User: The target is a bacterial GrpB family protein: MLSYDSFGPSRPVVLVPYRAAWREEFAELAQRIRAVVGPAVTRIDHIGSTAVPGLRAKDVIDVQLTVPELPAAATRLQPLWAAGFQQGRSWQYDVYHPLPADSPELRKLYMREPAGERRVHMHIREAGRFNARYALLFRDYLRANAPARAEYELLKRRAAGLFPASIDGYLYLKEPVFHLVYQAAALWAEQVSWQLPPADA
The starting antibody Fv is: VH: EVQLQQSGGELAKPGASVKMSCKSSGYVDPLSYFHWAKQAAGAGLEWIGYISPESGNTAYNAAFKGKATLAADKSSSTAYMAAAALTSEDSAVYYCARDYVNRIAYWGQGTTLTVSS VL: DVLMTQAPLTLPVSLGDQASISCRSSQALSDDSGNTALEWYLQKPGQSPALLIYKVSERDSGVPDRFSGSGSGTDFTLKISRVEAEDLGVYYCFQDTFGNATFGGGTKLEIK

Predicted complex (target, then binder):
């Protein structure tokens, strides 16, 4: 386990105020993706902090692509690779400590923007799996709960203040808070009978 | 448990080509890649590249572009590495490996290639 | 390409000593999501490489707790708290955070 004093400089952390343009940037990206992949992807959703109006975030568009079956997506999404979207081998699984690390509920493909274009984190997840649901639930909870959103932003700002030059230190502080907020989101989902919303695209 | 069995050692003349194989057995994550590495006698490991057996996507170390060609057969869970225009500098042990849950966890026994005039 | 530089090249020890091996990368290995695919391998004489540590500090299954990894950014360390005979061999650091992987040059751990 890393101690708090293990963090030297790595990658700077820059949080910016919410930018209304992020909605349009996502919409343009989603149209581009849909034009390339057609019905191979059943949902294209804006996720992450840039999908929550009023929330300070890193200037990165997080996108979730939902597919019927993940192994088939490795072949059927070849047009994305041909269009210049980049894929690394790393990060084939999300992390969620209550589940086994190799759980099918956590499997994903991960892609980044083409070289030289605006930053995009693209998560390709299988319909009906835990990781596909939890990203949307977390987003919708923060959209619906202004006090939770405000405290989550305050935590992020303080973590960035303590570790302005180290993304690793920033995330060391933020990760357990993410899990705590998700527990609250899960209870909220039961209370309001939350269902997967219509796809953004 | 995943096990990797590599093809037997090869003797080759300069200018020839070789093709070696790596068969994976046990649980196979469809998203796991095969990796290849070279280790010349008395030298360290050099990463050659990887291939996805599911999609056919490859990536290569720039030093091996044009030297090595990676292929895979999904139905037999077998990866291949071919090398052409061999020289004595290609003499080495070649390892295949396979990733598992964000790390390269499984390694084959190695295939020794000897290129002599 | 990301260059991985290890030090020392050779590390003579007595059994029971603490050992420390350094790995420095030519650029920060964290992506902007905080992922760091930094791994350590041991290659014992006559054997294939075997994974010890992944994600900087996570021990692979079955690896003794005398092995520990640490570091961030460009500077990483593998420590062995009490060297045993079975720990002798060559240690490699390895990165693949950005999809094109590289090994360090290796550090040979040997008996004085």
């Amino acid at each position: 386990m890393l101690s708090y004093d293990s963090f030297g400089p790595s990658r700077p952390v820059v949080l910016v105020p919410y930018r209304a343009a992020w909605r349009e940037e996502f919409a343009e990206l989603a149209q581009r993706i849909r034009a390339v992949v057609g019905p191979a992807v059943t949902r294209i959703d804006h996720i992450g902090s840039t999908a929550v109006p009023g929330l300070r975030a890193k200037d990165v568009i997080d996108v979730q692509l939902t597919v019927p079956e993940l192994p088939a997506a490795a072949t059927r999404l070849q047009p994305l690779w041909a269009a210049g979207f980049q894929q690394g081998r790393s990060w084939q699984y999300d992390v969620y400590h209550p589940l086994p690390a190799d759980s099918p509920e956590l499997r994903k493909l991960y892609m980044r923007e083409p070289a030289g274009e605006r930053r995009v984190h693209m998560h390709i997840r299988e319909a009906g799996r835990f990781n596909a649901r939890y990203a949307l639930l977390f987003r919708d909870y923060l959209r619906a709960n202004a006090p939770a959103r405000a405290e989550y932003e305050l935590l992020k700002r303080r973590a960035a203040g303590l570790f302005p030059a180290s993304i690793d230190g920033y995330l060391y502080l933020k990760e357990p808070v993410f899990h705590l907020v998700y527990q609250a989101a899960a209870l909220w989902a039961e209370q309001v009978s939350w269902q997967l919303p219509p796809a953004d695209a | 448990e995943v096990q990797l069995q590599q093809s037997g050692g090869e003797l080759a003349k300069p200018g020839a080509s070789v093709k070696m194989s790596c068969k994976s057995s046990g649980y196979v994550d469809p998203l796991s890649y095969f990796h290849w590495a070279k280790q010349a006698a008395g030298a360290g490991l050099e990463w050659i590249g990887y291939i996805s057996p599911e999609s056919g996507n490859t990536a290569y170390n720039a030093a091996f572009k044009g030297k090595a060609t990676l292929a895979a057969d999904k139905s037999s869970s077998t990866a291949y590495m071919a090398a052409a225009a061999l020289t004595s500098e290609d003499s080495a042990v070649y390892y295949c490996a396979r990733d598992y849950v964000n790390r390269i966890a499984y390694w084959g026994q190695g295939t020794t290639l000897t290129v002599s005039s | 390409d990301v260059l991985m530089t290890q030090a020392p090249l050779t590390l003579p020890v007595s059994l029971g000593d603490q050992a420390s091996i350094s790995c420095r990368s030519s650029q920060a290995l964290s992506d902007d999501s905080g992922n760091t695919a930094l791994e350590w391998y041991l290659q014992k004489p006559g054997q294939s490489p075997a994974l010890l540590i992944y994600k900087v500090s996570e021990r692979d299954s079955g690896v003794p707790d005398r092995f520990s990894g640490s570091g961030s950014g460009t500077d990483f360390t593998l420590k062995i708290s009490r060297v045993e005979a079975e720990d002798l061999g060559v240690y490699y650091c390895f990165q693949d955070t950005f999809g094109n992987a590289t090994f360090g040059g290796g550090t040979k751990l040997e008996i004085k």
Where do they meet?

Expert: No assay stands behind this: the structures and all effects on binding are model predictions. Numbering runs sequentially along each chain. VH covers the target's Leu70–Gln78 helical stretch and Gln87–Tyr93 loop, where Arg89 pairs with VH Asp99 and VL Asp96. VL CDR-L1 reaches the target's Arg11, Lys58, Arg119, His121 and Asp168.

User: What do VH Leu31Asp and VH Tyr50Trp do?

Expert: Computed binding goes down. In CDR-H1, Leu31 rests against the target's Leu70 and Leu109 and hydrogen-bonds to Gln92 through its backbone. Aspartate keeps only faint contact, probably because a charge suits this greasy patch poorly. CDR-H2 position 50 is marginal with either ring. The starting sequence remains the working design.

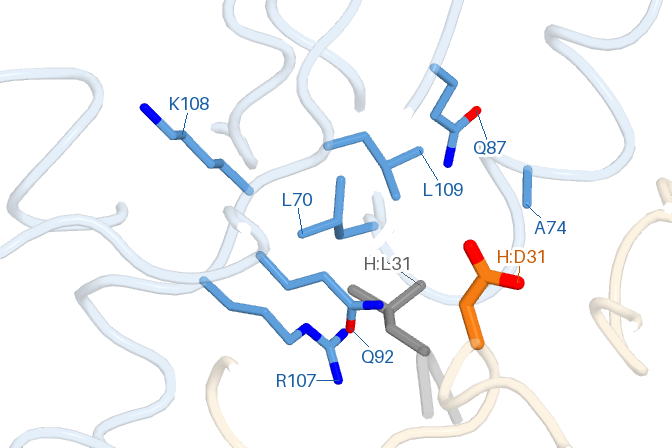
VH Leu31Asp near target Leu70, Gln92 and Leu109, with the old side chain gray, the new one orange and target residues blue. Throughout, dashed lines are the polar contacts of just the one model drawn; the text goes by what most predictions agree on, which may be fewer bonds.

User: What about VH Tyr33Phe with VH Thr58Tyr?

Expert: Predicted binding is improved, and both substitutions enter the working design. Phe33 gives up tyrosine's hydrogen bond to target Gln87 but lies against Gln87 and Arg89, while VH Asn57 switches its bond from Gln78 to Gln87. In CDR-H2, Thr58 has no stable partner, whereas tyrosine reaches target Trp81. That aromatic contact plausibly helps, though neither substitution is tested alone.

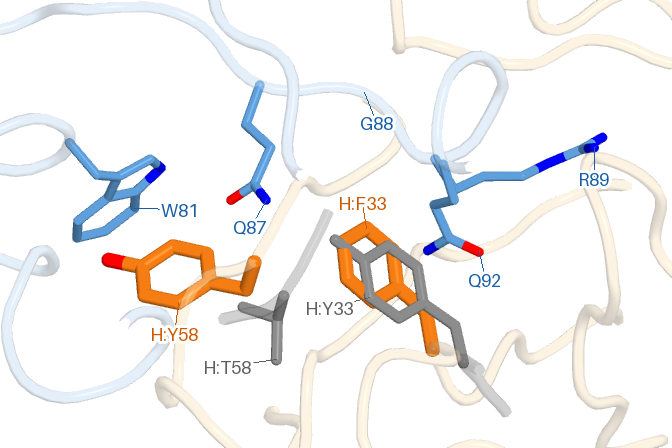
VH Tyr33Phe and Thr58Tyr with target Trp81, Gln87 and Arg89.

User: And VH Asn102Tyr with VL Gly34Gln?

Expert: The pair brings a predicted loss. In CDR-H3, tyrosine keeps asparagine's bonds to target Arg89 and Tyr93 but trades the bond to Gln92's backbone for surface contact. Gln34 settles against target Leu171, which glycine only skims. Added bulk may disturb the fit, since VH Pro30 leaves target Pro71.

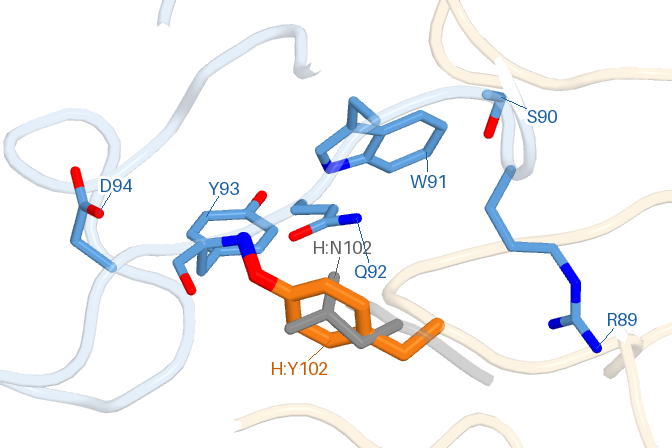
VH Asn102Tyr beside target Arg89, Gln92 and Tyr93.

User: How do VH Tyr58Ile and VH Arg103Gln fare?

Expert: Computed binding goes down sharply. Isoleucine loses the tyrosine's contact with target Trp81, consistent with a need for the ring's reach. Gln103 drops arginine's faint contact with target Arg89, and VH Asp99 and Ile104 also lose their close fit there, so either substitution could be responsible.

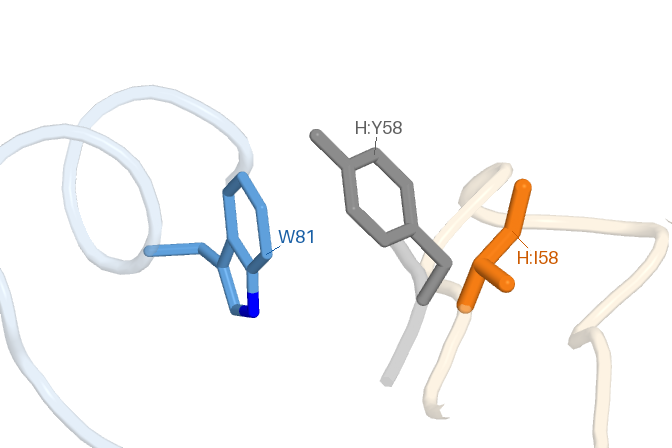
VH Tyr58Ile with target Trp81.

User: What happens with VH Arg103Pro and VL Phe94Pro?

Expert: There is a large predicted loss. Both original residues only graze target Arg89, and neither proline has a steady partner. Such small contact changes hardly explain the result; proline's rigid backbone may distort CDR-H3 and CDR-L3.

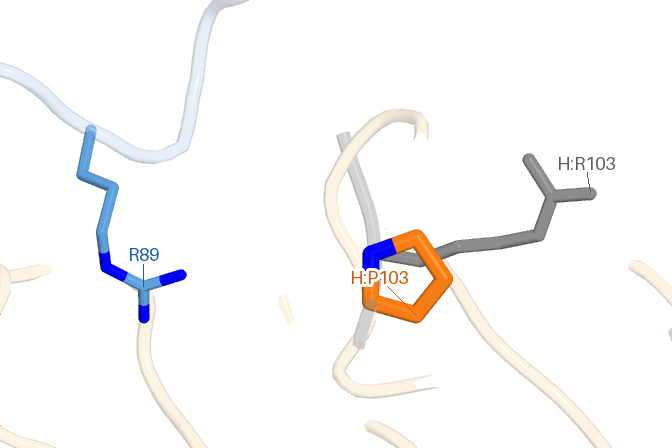
VH Arg103Pro near target Arg89.

User: And VH Glu54Gln with VL Thr36Leu?

Expert: Predicted binding is essentially unchanged, so the working design stays. Like glutamate, Gln54 sits against target Ala74 and bonds to Thr75 through its backbone, and it adds bonds to Thr75 and Pro71's backbone. Charge therefore seems dispensable here. Leu36 loses threonine's slight contact with target Trp91 and Asp168.

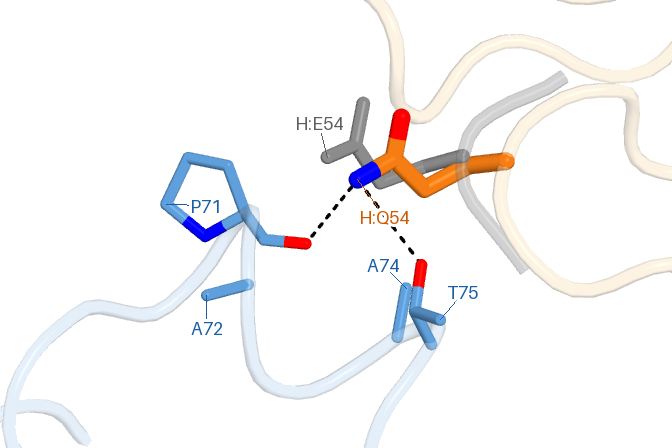
VH Glu54Gln alongside target Pro71, Ala74 and Thr75.

User: What comes of VH Asp99Tyr and VL Asp31Gln?

Expert: Predicted binding is greatly reduced. Tyr99 still meets target Arg89 and adds Ser90, but VH His35 and Ile104 lose their hold on Arg89. Gln31 exchanges aspartate's backbone bond with target Arg11 for contact with Trp91. Both substitutions remove negative charge near arginines, which may outweigh the new contacts.

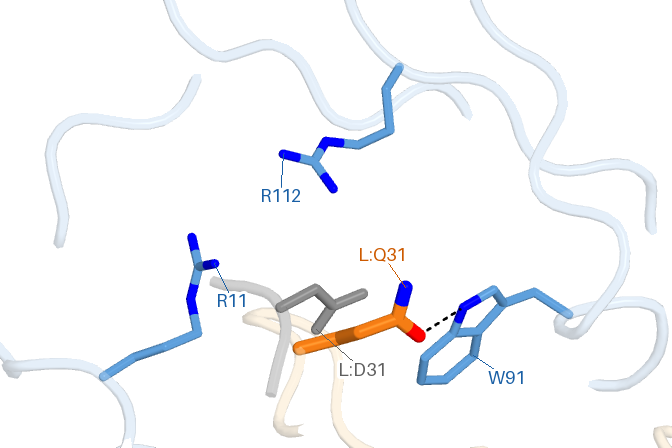
VL Asp31Gln among target Arg11, Trp91 and Arg112.

User: How about VH Glu54Asp with VH Val101Asn?

Expert: Computed binding goes a long way down. The shorter Asp54 retains the backbone bond to target Thr75 but loses Pro71 and Ala74, suggesting that length matters. Valine touches the target's Tyr93, Ala101 and Asp102; polar Asn101 keeps just Tyr93, and VH Tyr100 loses its bond to target Asp102.

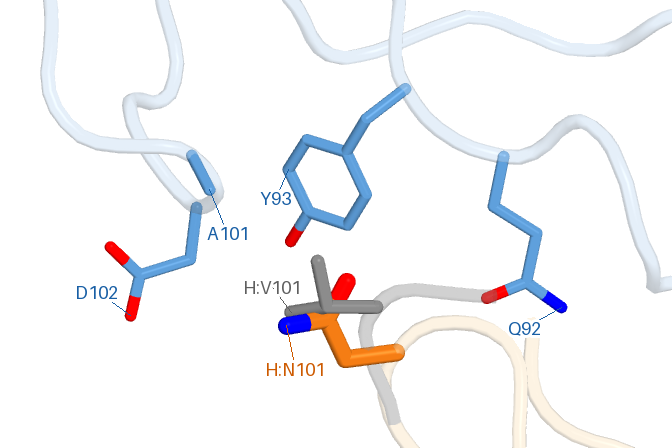
VH Val101Asn with target Tyr93, Ala101 and Asp102.

User: What do VH Leu31Thr and VL Asp96Asn give?

Expert: They give a predicted loss. Thr31 leaves the target's Leu70 and Leu109 for Pro71, Ala74 and Trp91. In CDR-L3, neutral Asn96 forfeits aspartate's salt bridge to target Arg89 and backbone bond to Ser90. Losing either the hydrophobic fit or the charge pair could account for it.

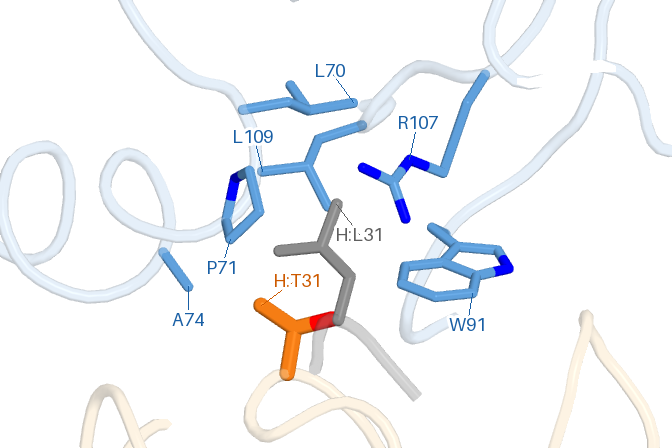
VH Leu31Thr amid target Leu70, Pro71, Trp91 and Leu109.

User: And VH Ser32Tyr with VL Phe94Trp?

Expert: Predicted binding is reduced. Before and after, position 32 merely brushes target Gln92, and position 94 brushes Arg89. The larger rings add no firm contact of their own, and VL Asp96 sits less snugly against Arg89. Crowding is possible, but the contacts leave the cause unclear.

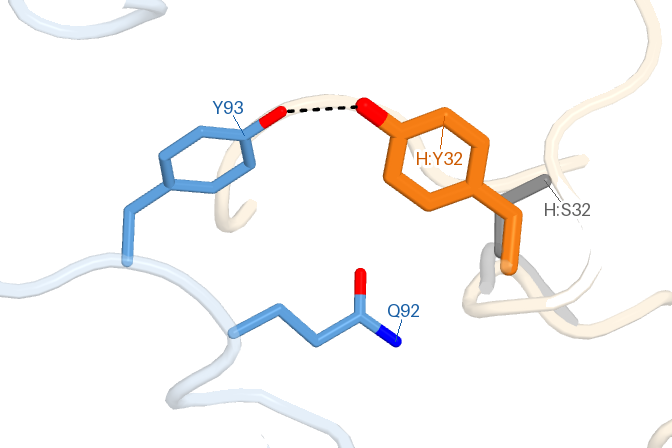
VH Ser32Tyr near target Gln92 and Tyr93.

User: What about VH Pro30Met, VH Glu54Arg, VL Asp31Thr and VL Asp96Asn together?

Expert: The predicted loss is large. Met30 preserves proline's contact with target Pro71, but Arg54 loosens from Ala74 and Thr75. Thr31 loses the backbone bond to target Arg11, and Asn96 offers Arg89 a hydrogen bond in place of a salt bridge. The binder becomes more positive, which probably suits this arginine-rich surface badly.

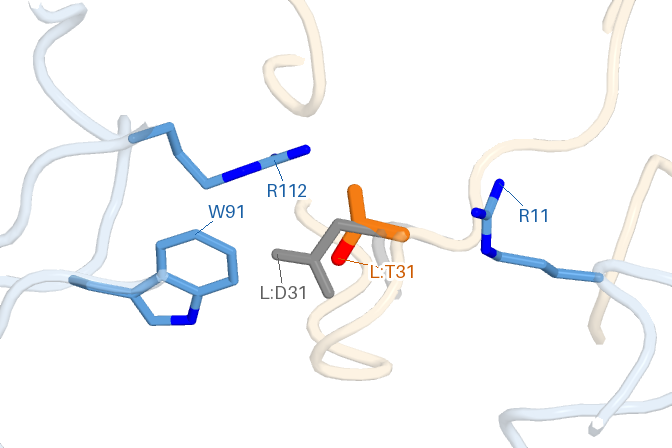
VL Asp31Thr with target Arg11, Trp91 and Arg112.

User: How do VH Leu31Phe, VH Ile104Thr, VL Phe94Asp and VL Phe98Asn fare?

Expert: Computed binding goes down steeply. Phe31 keeps target Leu70 and Leu109 and adds Ala74, but Thr104 loses isoleucine's close contact with Arg89. Positions 94 and 98 stay peripheral, and VH Tyr58 leaves target Trp81. Making hydrophobic residues polar may weaken support for the binder's loops.

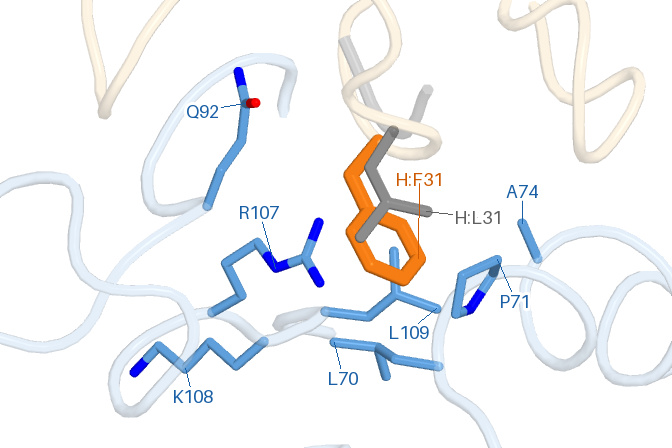
VH Leu31Phe beside target Leu70, Ala74 and Leu109.

User: And VH Val101Ala with VL Ser33Asp?

Expert: Computed binding goes up, and both join the working design. The small Ala101 keeps target Tyr93 and picks up Trp91, while leaving the target's Ala101 and Asp102. In CDR-L1, Asp33 retains serine's hydrogen bond to target His121 and adds Tyr110. Those bonds and the basic surroundings may offset repulsion from the target's nearby Asp62, though the substitutions' shares cannot be separated.

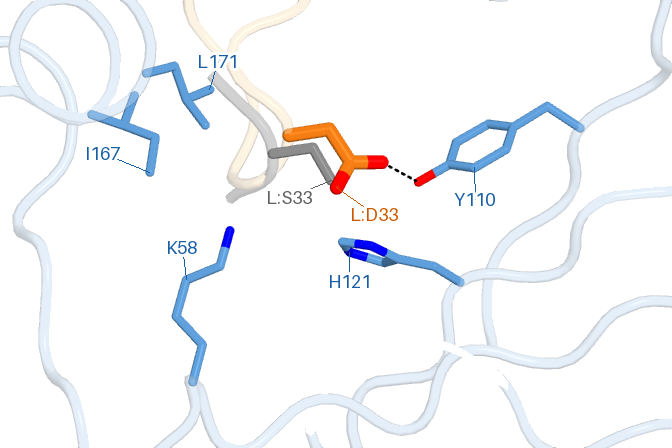
VL Ser33Asp with target Lys58, Tyr110 and His121.

User: What do VL Ser30Asn, Asn35Asp, Ala37Pro and Phe98Leu do?

Expert: They bring a predicted gain, and all pass into the working design. Asn30 keeps serine's bond to target Asp168 and nestles against Ile167, giving up a backbone bond to Arg11. Position 35 goes from skimming target Gln92 to a backbone bond with Arg89, while 37 stays marginal. Leu98 retains target Gln86 and Arg112 from phenylalanine's broader footprint.

Nearby, VL Asp31 gains salt bridges to target Arg11 and Arg119, as VL Asp32 loses its bridge to Arg119. Better charge pairing may explain the gain, but no substitution can be singled out.

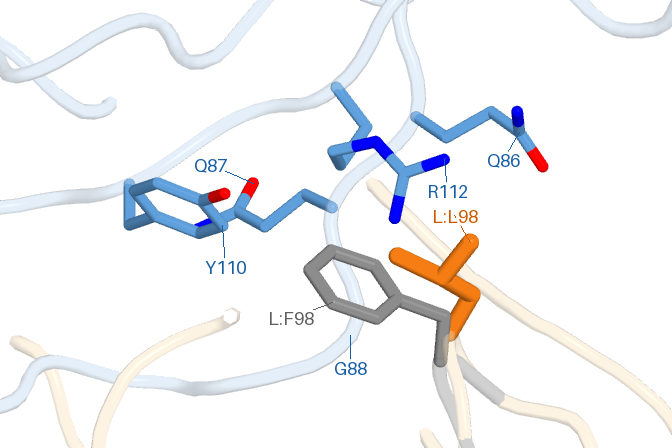
VL Phe98Leu near target Gln86, Tyr110 and Arg112.

User: What about VH Ser32Pro, VH Asp99Asn, VH Asn102Gln and VL Asn30Leu?

Expert: Predicted binding is severely reduced, and the complex cannot be modelled reliably, so the new contacts are unknown. In the working design, Ser32 grazes target Ser90 and Trp91, Asp99 bonds to Ser90, Asn102 touches Arg89, and Asn30 bonds to Asp168. Leucine's side chain cannot make that bond, but the cause remains uncertain.

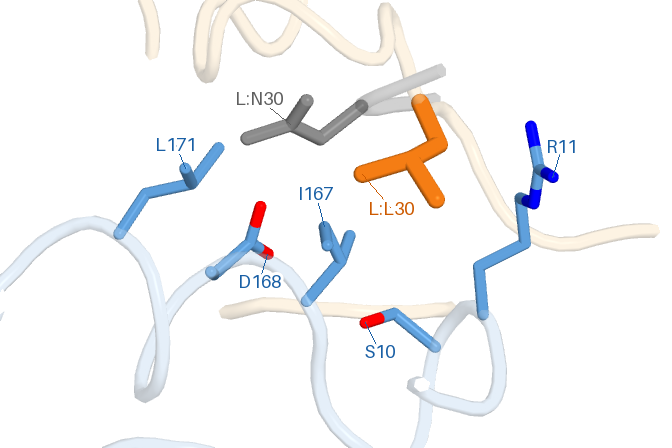
VL Asn30Leu with target Arg11, Ile167 and Asp168.

User: Which design is best overall?

Expert: The one combining VH Tyr33Phe, Thr58Tyr and Val101Ala with VL Ser30Asn, Ser33Asp, Asn35Asp, Ala37Pro and Phe98Leu. Its predicted binding is greatly improved over the start, and its interface is modelled with confidence.
Its sequence is: VH: EVQLQQSGGELAKPGASVKMSCKSSGYVDPLSFFHWAKQAAGAGLEWIGYISPESGNYAYNAAFKGKATLAADKSSSTAYMAAAALTSEDSAVYYCARDYANRIAYWGQGTTLTVSS VL: DVLMTQAPLTLPVSLGDQASISCRSSQALNDDDGDTPLEWYLQKPGQSPALLIYKVSERDSGVPDRFSGSGSGTDFTLKISRVEAEDLGVYYCFQDTLGNATFGGGTKLEIK

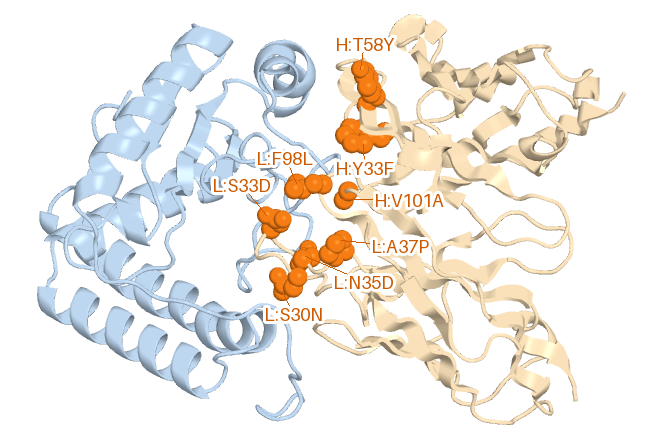
The whole complex, with the target pale blue, the binder pale orange and side chains that differ from the start as orange spheres.

User: What does this target want from a binder?

Expert: The predictions favor an acidic CDR-L1. VL Asp31, Asp32 and Asp33 together pair with the target's Arg11, Lys58, Arg112 and Arg119, while polar VL Asn30 bonds to Asp168.

On VH, they favor leucine at 31 against target Pro71, Trp91 and Leu109, phenylalanine at 33 against Arg89, and tyrosine at 58 against Trp81. Position 54 suits glutamate or glutamine beside target Ala74 and Thr75, and 101 suits a small nonpolar residue beside Trp91. Along the target's Arg89–Ser90 loop, they favor keeping VH Asp99, VH Asn102 and VL Asp96.

They disfavor removing those aspartates, enlarging VH 32 or 102, and putting proline at VH 103 or proline or aspartate at VL 94. Because substitutions always come in groups, each preference is an inference.